# An antibody Fv against a T9SS type A sorting domain-containing protein

The target was a T9SS type A sorting domain-containing protein from Chitinophagaceae, possibly a single domain of it.

Target sequence: MINEVLVNPDPFTNAFTLEINCNQNLHAIVRLINAEDRIVKLFSWYLLKGANITSIEDISSTVGGKCRLDVINQDGTLLHTIDVTQSN

Starting heavy (HC) and light (LC) chains, each numbered sequentially: VH: DVQLVESGGGLVQPGGSRKLSCAASGFTFSSYNMHWVRQAPEMGLEWVAYINNLGGNTYYGDTVKGRFTISRDNPKNTLFLQMTSLRSEDTAMYYCAREGDRDSEEFVGLRYWGQGTSVTVSS VL: NIMLTQSPSSLAVSAGERVTMSCKSTQSLLFKDLNKHFLAWYQQKPGQSPKLLIYWASTRDSGVPDRFTGSGSGTDFTLTINSVQPEDLAVYYCHQYYDTLTFGGGTKLEIK

Computed backbone of the complex, before any changes:
Amino acid sequence: MINEVLVNPDPFTNAFTLEINCNQNLHAIVRLINAEDRIVKLFSWYLLKGANITSIEDISSTVGGKCRLDVINQDGTLLHTIDVTQSN
Amino acid sequence: DVQLVESGGGLVQPGGSRKLSCAASGFTFSSYNMHWVRQAPEMGLEWVAYINNLGGNTYYGDTVKGRFTISRDNPKNTLFLQMTSLRSEDTAMYYCAREGDRDSEEFVGLRYWGQGTSVTVSS
Amino acid sequence: NIMLTQSPSSLAVSAGERVTMSCKSTQSLLFKDLNKHFLAWYQQKPGQSPKLLIYWASTRDSGVPDRFTGSGSGTDFTLTINSVQPEDLAVYYCHQYYDTLTFGGGTKLEIK
């Protein structure tokens, strides 16, 4: 379903470009969890087969650290998860 | 304050074309997915189209697929709906709508709506 | 597509009365990983655009009076107005943002 999830830059400060490569069309929910274990971004994305690119901006955090990016199917199934790093 | 202002409506003949605009202000436009929703006279709401924040992903309701094109110009903070092959059943108030904040505390489907622009398809 | 059925289609009550209206979905709107129902309620007063009242089935948007209460789970949802005011004259729509964004047919509330 999900072939690859790419984040640029990593580490990021307050924004990054997210690329998701799919082998089929998907309706996904994308979730970013910060180093304090709080959901700081949550949005839907109608993914098409092939490369899909978005930007995630205005990512607030009082501390940097390891974040988790989850790609979730509309039925609640976790399709992919990656670690990304927020710098101070 | 979030503001969405639609324009470009009016009277158009069947088979004709019309391009709607939505001017956005009060938020970073390029950070948000955008939608068009319509409402025929004395009828309910019908979702029309979706475009993601960078403009690369679009999706359409079955009733307009192949005839309508959603697009955006992020440097100009403007959302568009290009309508072609218009039919009498496309007569409606057309609303521009923004998805809720991507912050989980304020996530909602369609949080902010414009005041609408009216399209009448008639001879 | 996820279909939403609202009932009743219309009702009329006196000011101060309690009003309940229903929204039923053809499939669950529970996003299990977040434990949230992706169901919203909108108020549309005559001549105006829709205004968000309730999201996540039961969370009031900022500035919405506490007489408006959303409840329900899974496929069955309810909007309640505990003491109807004259300014509540509107059509109320439920809306799902779980997948492909659909609206219920609306419930028209009239004040006698």
């Amino acid at each position: 379903m999900i072939n690859e999830v790419l984040v640029n830059p990593d580490p990021f400060t307050n924004a990054f470009t997210l690329e998701i490569n799919c082998n089929q069309n998907l309706h996904a929910i994308v979730r970013l969890i910060n180093a304090e274990d709080r959901i700081v971004k949550l949005f839907s994305w109608y993914l098409l087969k092939g490369a899909n690119i978005t930007s995630i901006e205005d990512i607030s955090s009082t501390v940097g650290g390891k974040c988790r990016l989850d790609v979730i199917n509309q039925d609640g199934t976790l399709l992919h998860t990656i670690d990304v790093t927020q710098s101070n | 304050d979030v503001q969405l202002v639609e324009s470009g409506g009016g009277l158009v003949q069947p088979g004709g074309s019309r391009k709607l605009s939505c001017a956005a202000s009060g938020f970073t436009f390029s950070s948000y997915n955008m939608h068009w929703v319509r409402q025929a006279p004395e009828m309910g709401l019908e979702w029309v189209a979706y475009i993601n924040n960078l403009g690369g992903n679009t999706y359409y309701g079955d009733t307009v697929k192949g005839r309508f094109t959603i697009s955006r110009d992020n440097p100009k903070n403007t959302l568009f709906l290009q309508m072609t092959s218009l039919r009498s059943e496309d007569t409606a108030m057309y609303y521009c709508a923004r998805e809720g904040d991507r912050d989980s505390e304020e996530f909602v489907g369609l949080r902010y709506w414009g005041q609408g622009t009216s399209v009448t398809v008639s001879s | 597509n996820i279909m939403l059925t609202q009932s009743p289609s219309s009702l009329a009550v006196s000011a101060g009365e309690r009003v309940t209206m229903s929204c039923k979905s053809t499939q669950s709107l529970l996003f299990k990983d977040l434990n949230k129902h992706f169901l919203a309620w909108y108020q549309q007063k005559p001549g105006q655009s829709p205004k968000l009242l309730i999201y996540w089935a039961s969370t009031r948007d900022s500035g919405v009076p506490d007489r408006f209460t959303g409840s329900g789970s899974g496929t069955d949802f309810t909007l309640t107005i505990n003491s109807v005011q004259p300014e509540d004259l509107a059509v109320y729509y439920c809306h799902q943002y779980y997948d492909t964004l659909t609206f219920g047919g609306g419930t028209k509330l009239e004040i006698k």

All structures and outcomes here were predicted by computer, and none was tested experimentally.

## CDR-H2 and its neighbors

In round 1, HC Leu54→Gly scored far below the starting design, which served as the template. The leucine, in CDR-H2, had rested against target Ile53, Thr54 and Ser55, and with glycine the complex could not be modelled reliably. Glycine offers no side chain to cover this strand and makes a loop more flexible; either effect may have mattered.

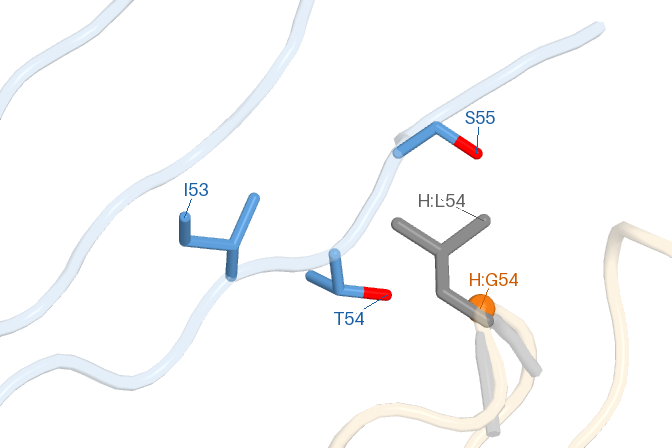
HC Leu54→Gly beside target Ile53, Thr54 and Ser55, with the old side chain gray, the new one orange and target residues blue. These views use one predicted model apiece and draw its polar contacts as dashes; a bond that most other predictions lack is treated as absent in the text.

Round 2 tried HC Leu54→Lys, and predicted affinity fell. Again no dependable binding geometry emerged. Lysine's hydrocarbon stem might replace some of leucine's surface, but its charged tip probably suits this snug contact poorly.

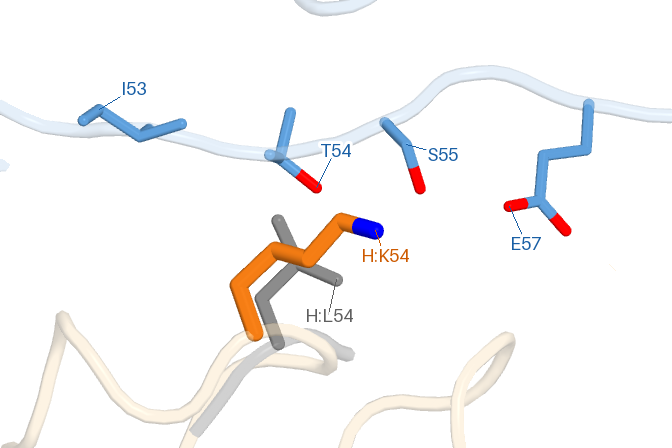
HC Leu54→Lys near target Ile53, Thr54, Ser55 and Glu57.

Round 3 paired HC Thr28→His with HC Tyr50→Leu and was computed to be favorable, giving a new template. In CDR-H1, threonine had only grazed target Glu57, whereas the longer histidine hydrogen-bonded to it. HC Leu50 lay against target Tyr46, as the tyrosine had. Elsewhere, HC Tyr59 met target Leu48 and LC Lys32 formed a backbone hydrogen bond with target Asp75, while LC Leu34 left target Leu42. The histidine bond is a plausible contributor, but neither mutation was tested alone.

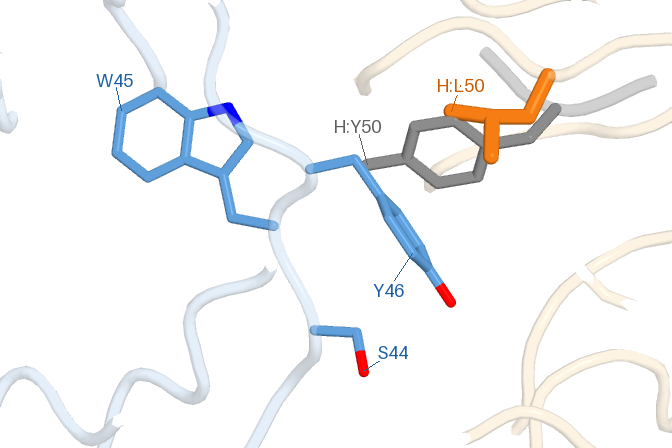
HC Tyr50→Leu with target Ser44, Trp45 and Tyr46.

Round 4 combined HC Ser31→Asn, Asn52→Arg, Leu54→Lys and Asn57→Gly, and was predicted to be severely damaging. In the template, HC Ser31 hydrogen-bonded to target Glu57, HC Asn52 to the backbone of target Ile53, and HC Asn57 to target Trp45 and Asn52. The variant had no trustworthy placement. It repeated the unfavorable lysine while replacing compact polar groups, which may have compounded the harm.

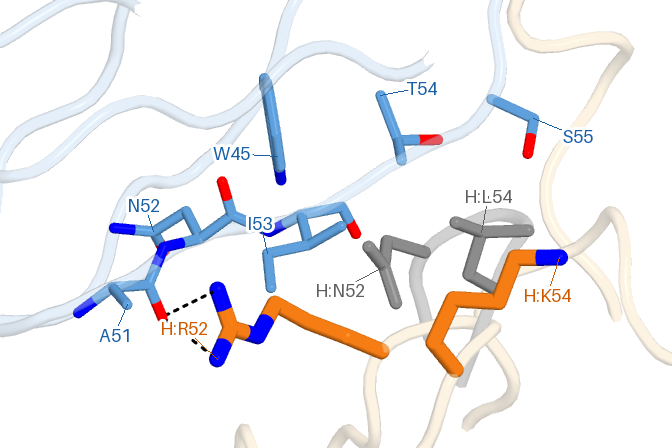
HC Asn52→Arg and Leu54→Lys near target Trp45, Asn52, Ile53, Thr54 and Ser55.

## CDR-L1 and CDR-H3

Predicted affinity dropped sharply in round 5, with HC Asn33→Leu, HC Leu54→Val, LC Phe31→Arg and LC Asp99→Gly. HC Asn33 had hydrogen-bonded to the backbone of target Ser44, which a leucine side chain cannot do. LC Phe31, in CDR-L1, had covered target Ile29, Ile72, Gln74 and Gly76, a partly nonpolar patch that seems a poor home for arginine. LC Asp99 had been peripheral. With the variant's position uncertain, the loss could not be traced to one mutation.

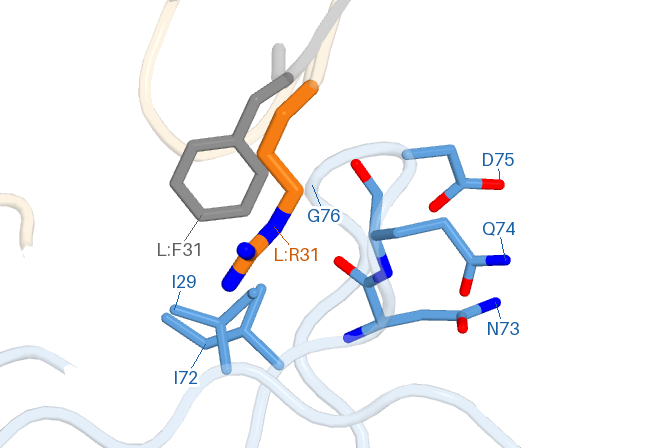
LC Phe31→Arg, overlaid on the earlier design's pose, near target Ile29, Ile72, Gln74 and Gly76.

Round 6 introduced HC Ser31→Thr with LC Lys32→Val, Asp33→Thr and Tyr97→Phe, and scored far below the template. LC Asp33 had formed a salt bridge with target Arg31 and lain against target Ile72 and Gly76. Neutral threonine cannot preserve that charge pairing, and valine may have disturbed the backbone bond made by LC Lys32. Both ideas are tentative, since no convincing complex was obtained.

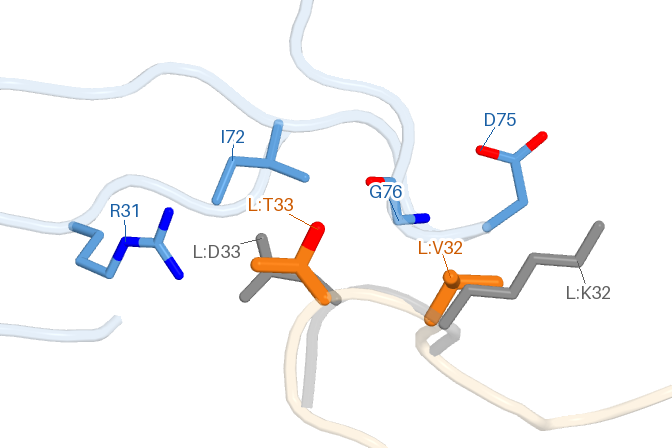
LC Asp33→Thr and Lys32→Val, overlaid on the earlier design's pose, near target Arg31, Ile72, Asp75 and Gly76.

The round 7 variant, carrying HC Leu54→Ile, Arg102→Lys and Phe107→Trp plus LC Leu30→Ile, was expected to be a much weaker binder. HC Ile54 no longer reached target Ser55. In CDR-H3, Lys102 stayed against target Phe43 but lost arginine's backbone hydrogen bond with target Leu42. HC Trp107 kept target Phe43 and Ser44 but gave up Ile29 and Leu42, while LC position 30 remained marginal. Chemically conservative swaps still change shape, and these small misfits probably added up.

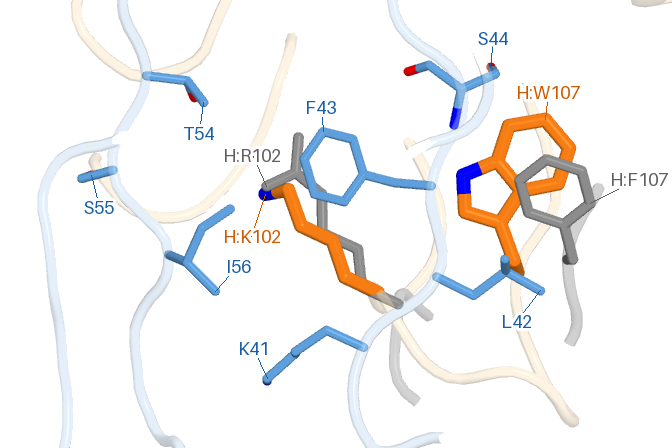
HC Arg102→Lys and Phe107→Trp with target Leu42, Phe43 and Ser44.

Round 8 joined HC Ser31→Thr to LC Asp33→Glu and was computed to be highly unfavorable. No reliable arrangement was found, although both residues retained the chemistry used to engage target Glu57 and Arg31, respectively. Glutamate's extra length or threonine's extra methyl group may have spoiled the fit.

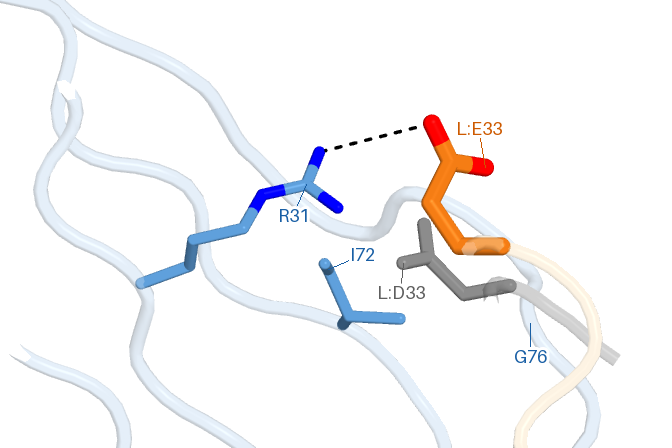
LC Asp33→Glu near target Arg31, Ile72 and Gly76.

In round 9, HC Leu54→Gly with HC Arg102→Glu scored far below the template. The docking was uncertain. Glutamate reversed the charge of a residue that had lain along target Phe43, but the glycine had been very damaging alone, so this says little about position 102.

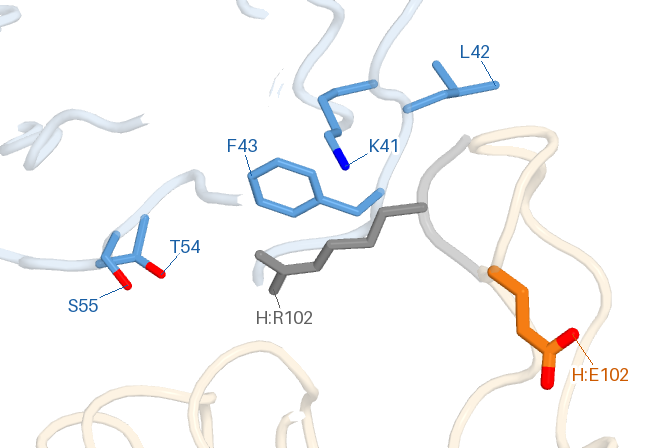
HC Arg102→Glu, overlaid on the earlier design's pose, near target Lys41, Leu42 and Phe43.

## Contacts around target Trp45, Arg31 and Gln74

Round 10 tested HC Asn52→Tyr with LC Asp33→His, and predicted affinity fell steeply. Rings replaced the small side chains that had bonded to the backbone of target Ile53 and paired with target Arg31. No credible binding mode remained, perhaps through crowding or loss of the negative charge.

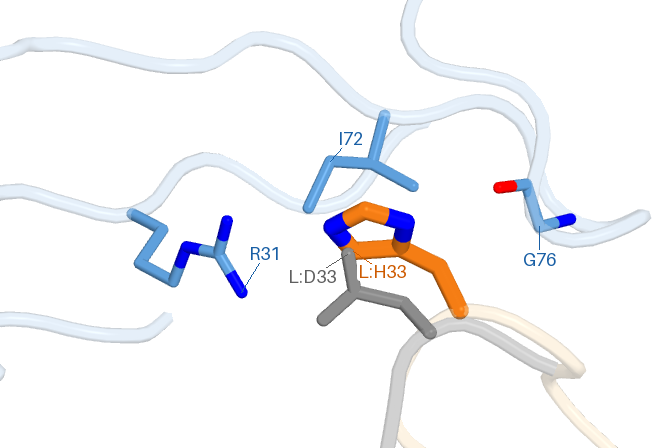
LC Asp33→His near target Arg31, Ile72 and Gly76.

HC Asn57→Tyr and LC Asp33→Trp, in round 11, were predicted to be heavily damaging. The Fv again could not be placed with confidence. Bulky aromatics may have disrupted both the hydrogen bonds to target Trp45 and Asn52 and the salt bridge to target Arg31.

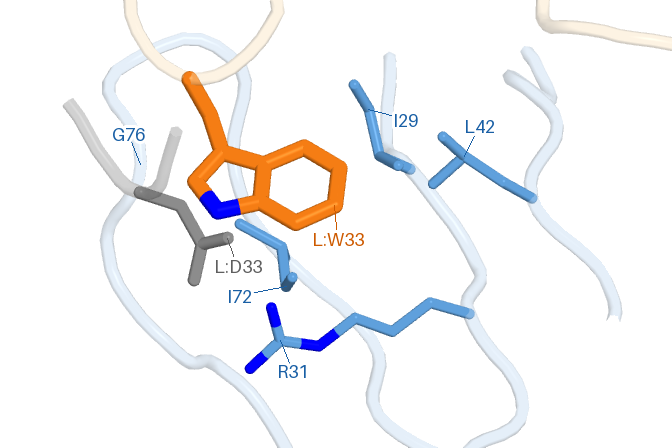
LC Asp33→Trp among target Ile29, Arg31, Leu42, Ile72 and Gly76.

Round 12 brought HC Asn52→Ala and HC Asp101→Leu, yielding what was expected to be a far weaker binder. Alanine has no polar side chain to offer the backbone of target Ile53. HC Asp101 had only brushed target Leu42, though it might have helped shape CDR-H3. The modelled complex was too uncertain to separate these possibilities.

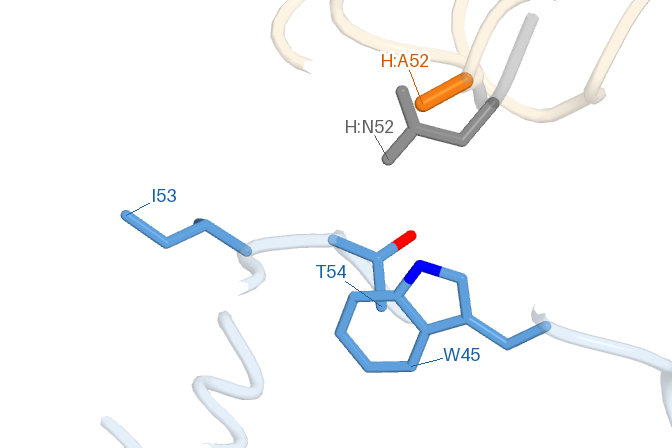
HC Asn52→Ala, overlaid on the earlier design's pose, near target Trp45, Ile53 and Thr54.

Round 13, with HC Tyr59→Phe, HC Asp103→Phe, LC Leu30→Met and LC Tyr98→Thr, was computed to be strongly unfavorable. HC Tyr59 had leaned on target Leu48, while HC Asp103 and LC Leu30 had made little contact. LC Tyr98, in CDR-L3, had covered target Gln74 and Asp75 and hydrogen-bonded through its backbone to target His27. Losing that ring could have contributed, but there was no dependable structure to check.

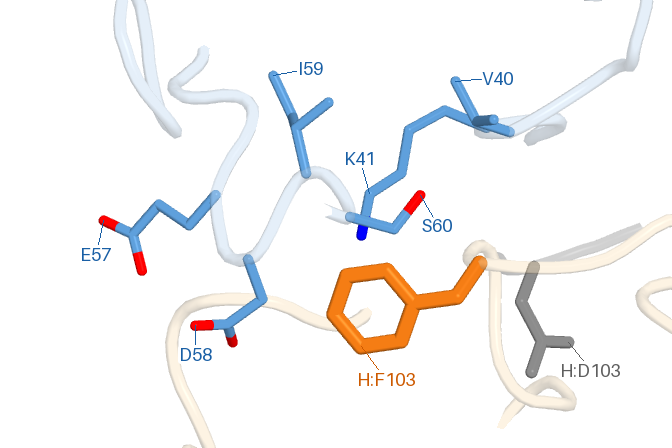
HC Asp103→Phe near target Val40, Lys41 and Glu57.

In round 14, HC Leu50→Tyr and LC Phe31→Tyr together scored far below the template. The restored HC tyrosine still lay against target Tyr46. LC Tyr31 kept target Ile29 and Ile72 and added hydrogen bonds to the backbone of target Asn73 and Gln74, while HC Phe107 lost target Ile29 and Ser44. These contacts do not readily explain so large a drop; additional hydrogen bonds did not guarantee a better prediction.

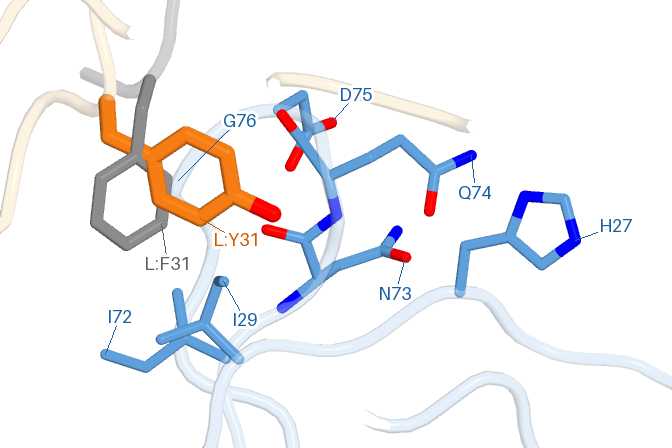
LC Phe31→Tyr with target Ile29, Ile72, Asn73 and Gln74.

## The rim of the interface

Round 15 made the single mutation HC Ser31→Ala, and predicted affinity rose, so this became the template. Serine's hydrogen bond to target Glu57 gave way to a glancing contact, and LC Tyr97 gained a backbone hydrogen bond to target Tyr46. With HC His28 also able to engage that glutamate, the hydroxyl may have been dispensable, and a smaller residue may have let the Fv settle differently.

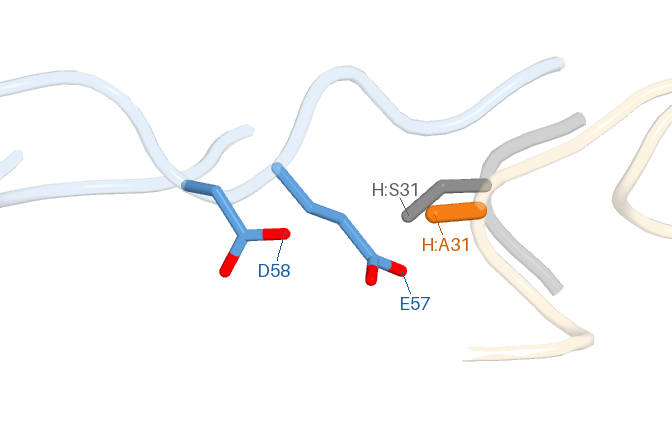
HC Ser31→Ala near target Glu57 and Asp58.

Round 16 combined HC Leu50→Tyr, Asn52→Asp and Ser104→Phe with LC Asp99→Pro; it was predicted to be advantageous and became the template. HC Tyr50 added a hydrogen bond to the backbone of target Tyr46. HC Asp52, similar in size to asparagine, traded the bond to target Ile53 for hydrogen bonding and packing with target Trp45.

Where serine had scarcely reached target Leu42, HC Phe104 covered target Ile39 and Leu42 and formed a backbone hydrogen bond with target Val40. LC Pro99 turned a marginal contact into packing against target His27 and Gln74. Filling these loosely occupied edges plausibly helped, although no mutation can be credited individually.

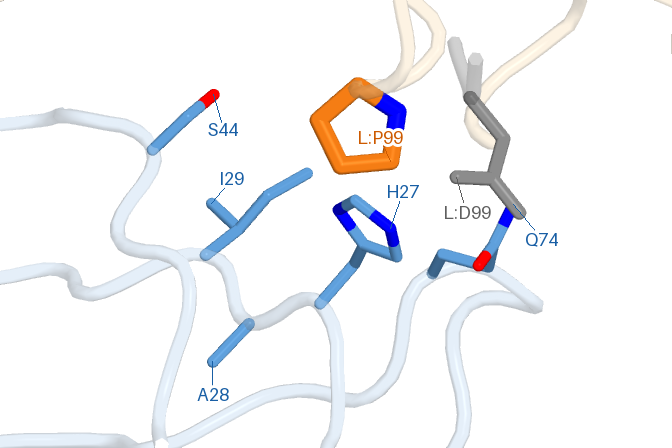
LC Asp99→Pro, with the old binder overlaid on the new pose, near target His27, Ile29 and Gln74.

Round 17 tried HC Phe104→Leu with LC Phe31→Thr and was expected to give a weaker binder. HC Leu104 only skimmed target Val40 and Leu42, and LC Thr31 lost target Ile29 and Ile72. LC Leu34 took up contacts with both of those isoleucines, apparently without fully compensating. The smaller side chains probably left too much nonpolar surface uncovered.

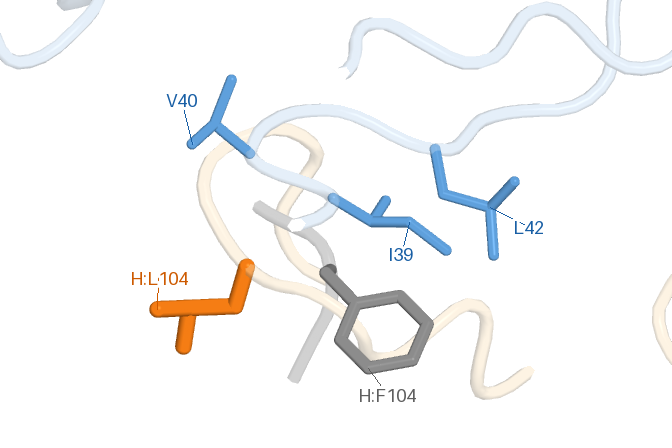
HC Phe104→Leu with target Ile39, Val40 and Leu42.

In round 18, HC Tyr59→Asp scored below the template. The tyrosine had spanned target His27 and Tyr46, whereas aspartate reached only Tyr46. A short, charged side chain seems a poor substitute for a broad ring between these aromatic residues.

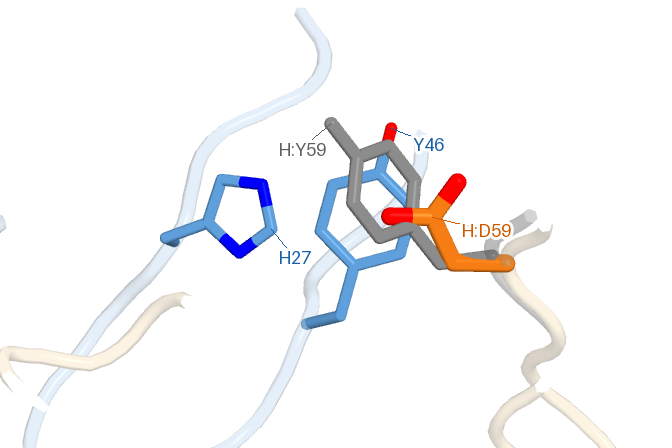
HC Tyr59→Asp with target His27 and Tyr46.

## The interface as a whole

The round 16 design was the best overall, with a confidently modelled interface and predicted affinity far above the start. It carried HC Thr28→His, Ser31→Ala, Asn52→Asp and Ser104→Phe, plus LC Asp99→Pro; HC position 50 had returned to tyrosine.

Final sequences: VH: DVQLVESGGGLVQPGGSRKLSCAASGFHFSAYNMHWVRQAPEMGLEWVAYIDNLGGNTYYGDTVKGRFTISRDNPKNTLFLQMTSLRSEDTAMYYCAREGDRDFEEFVGLRYWGQGTSVTVSS VL: NIMLTQSPSSLAVSAGERVTMSCKSTQSLLFKDLNKHFLAWYQQKPGQSPKLLIYWASTRDSGVPDRFTGSGSGTDFTLTINSVQPEDLAVYYCHQYYPTLTFGGGTKLEIK

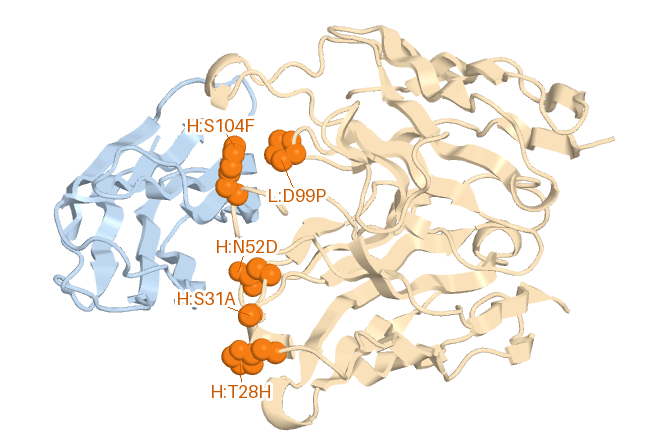
The final complex, with the target pale blue, the binder pale orange and side chains differing from the start as orange spheres.

The predictions favor broad nonpolar coverage of this target's exposed strands. Single mutations support leucine at HC 54 against target Ile53 and Thr54, tyrosine at HC 59 across target His27 and Tyr46, and alanine over serine at HC 31. Combined mutations suggest phenylalanine at HC 104 and HC 107 over target Ile39, Leu42 and Phe43, phenylalanine at LC 31 over target Ile29 and Ile72, and proline at LC 99.

Around that packing, the favored design used well-fitted polar groups: HC His28 for target Glu57, HC Asn33 for the target Ser44 backbone, HC Asp52 for target Trp45, and HC Asn57 for target Asn52 and the Tyr46 backbone. HC Arg102 lay along target Phe43, while HC Asp103 and LC Asp33 paired with target Lys41 and Arg31. Every variant replacing LC Asp33 scored far lower, though each also carried other mutations.

The predictions argue against glycine or lysine at HC 54 and aspartate at HC 59 and, less directly, against shrinking the contact phenylalanines or putting bulky residues in place of the compact polar ones.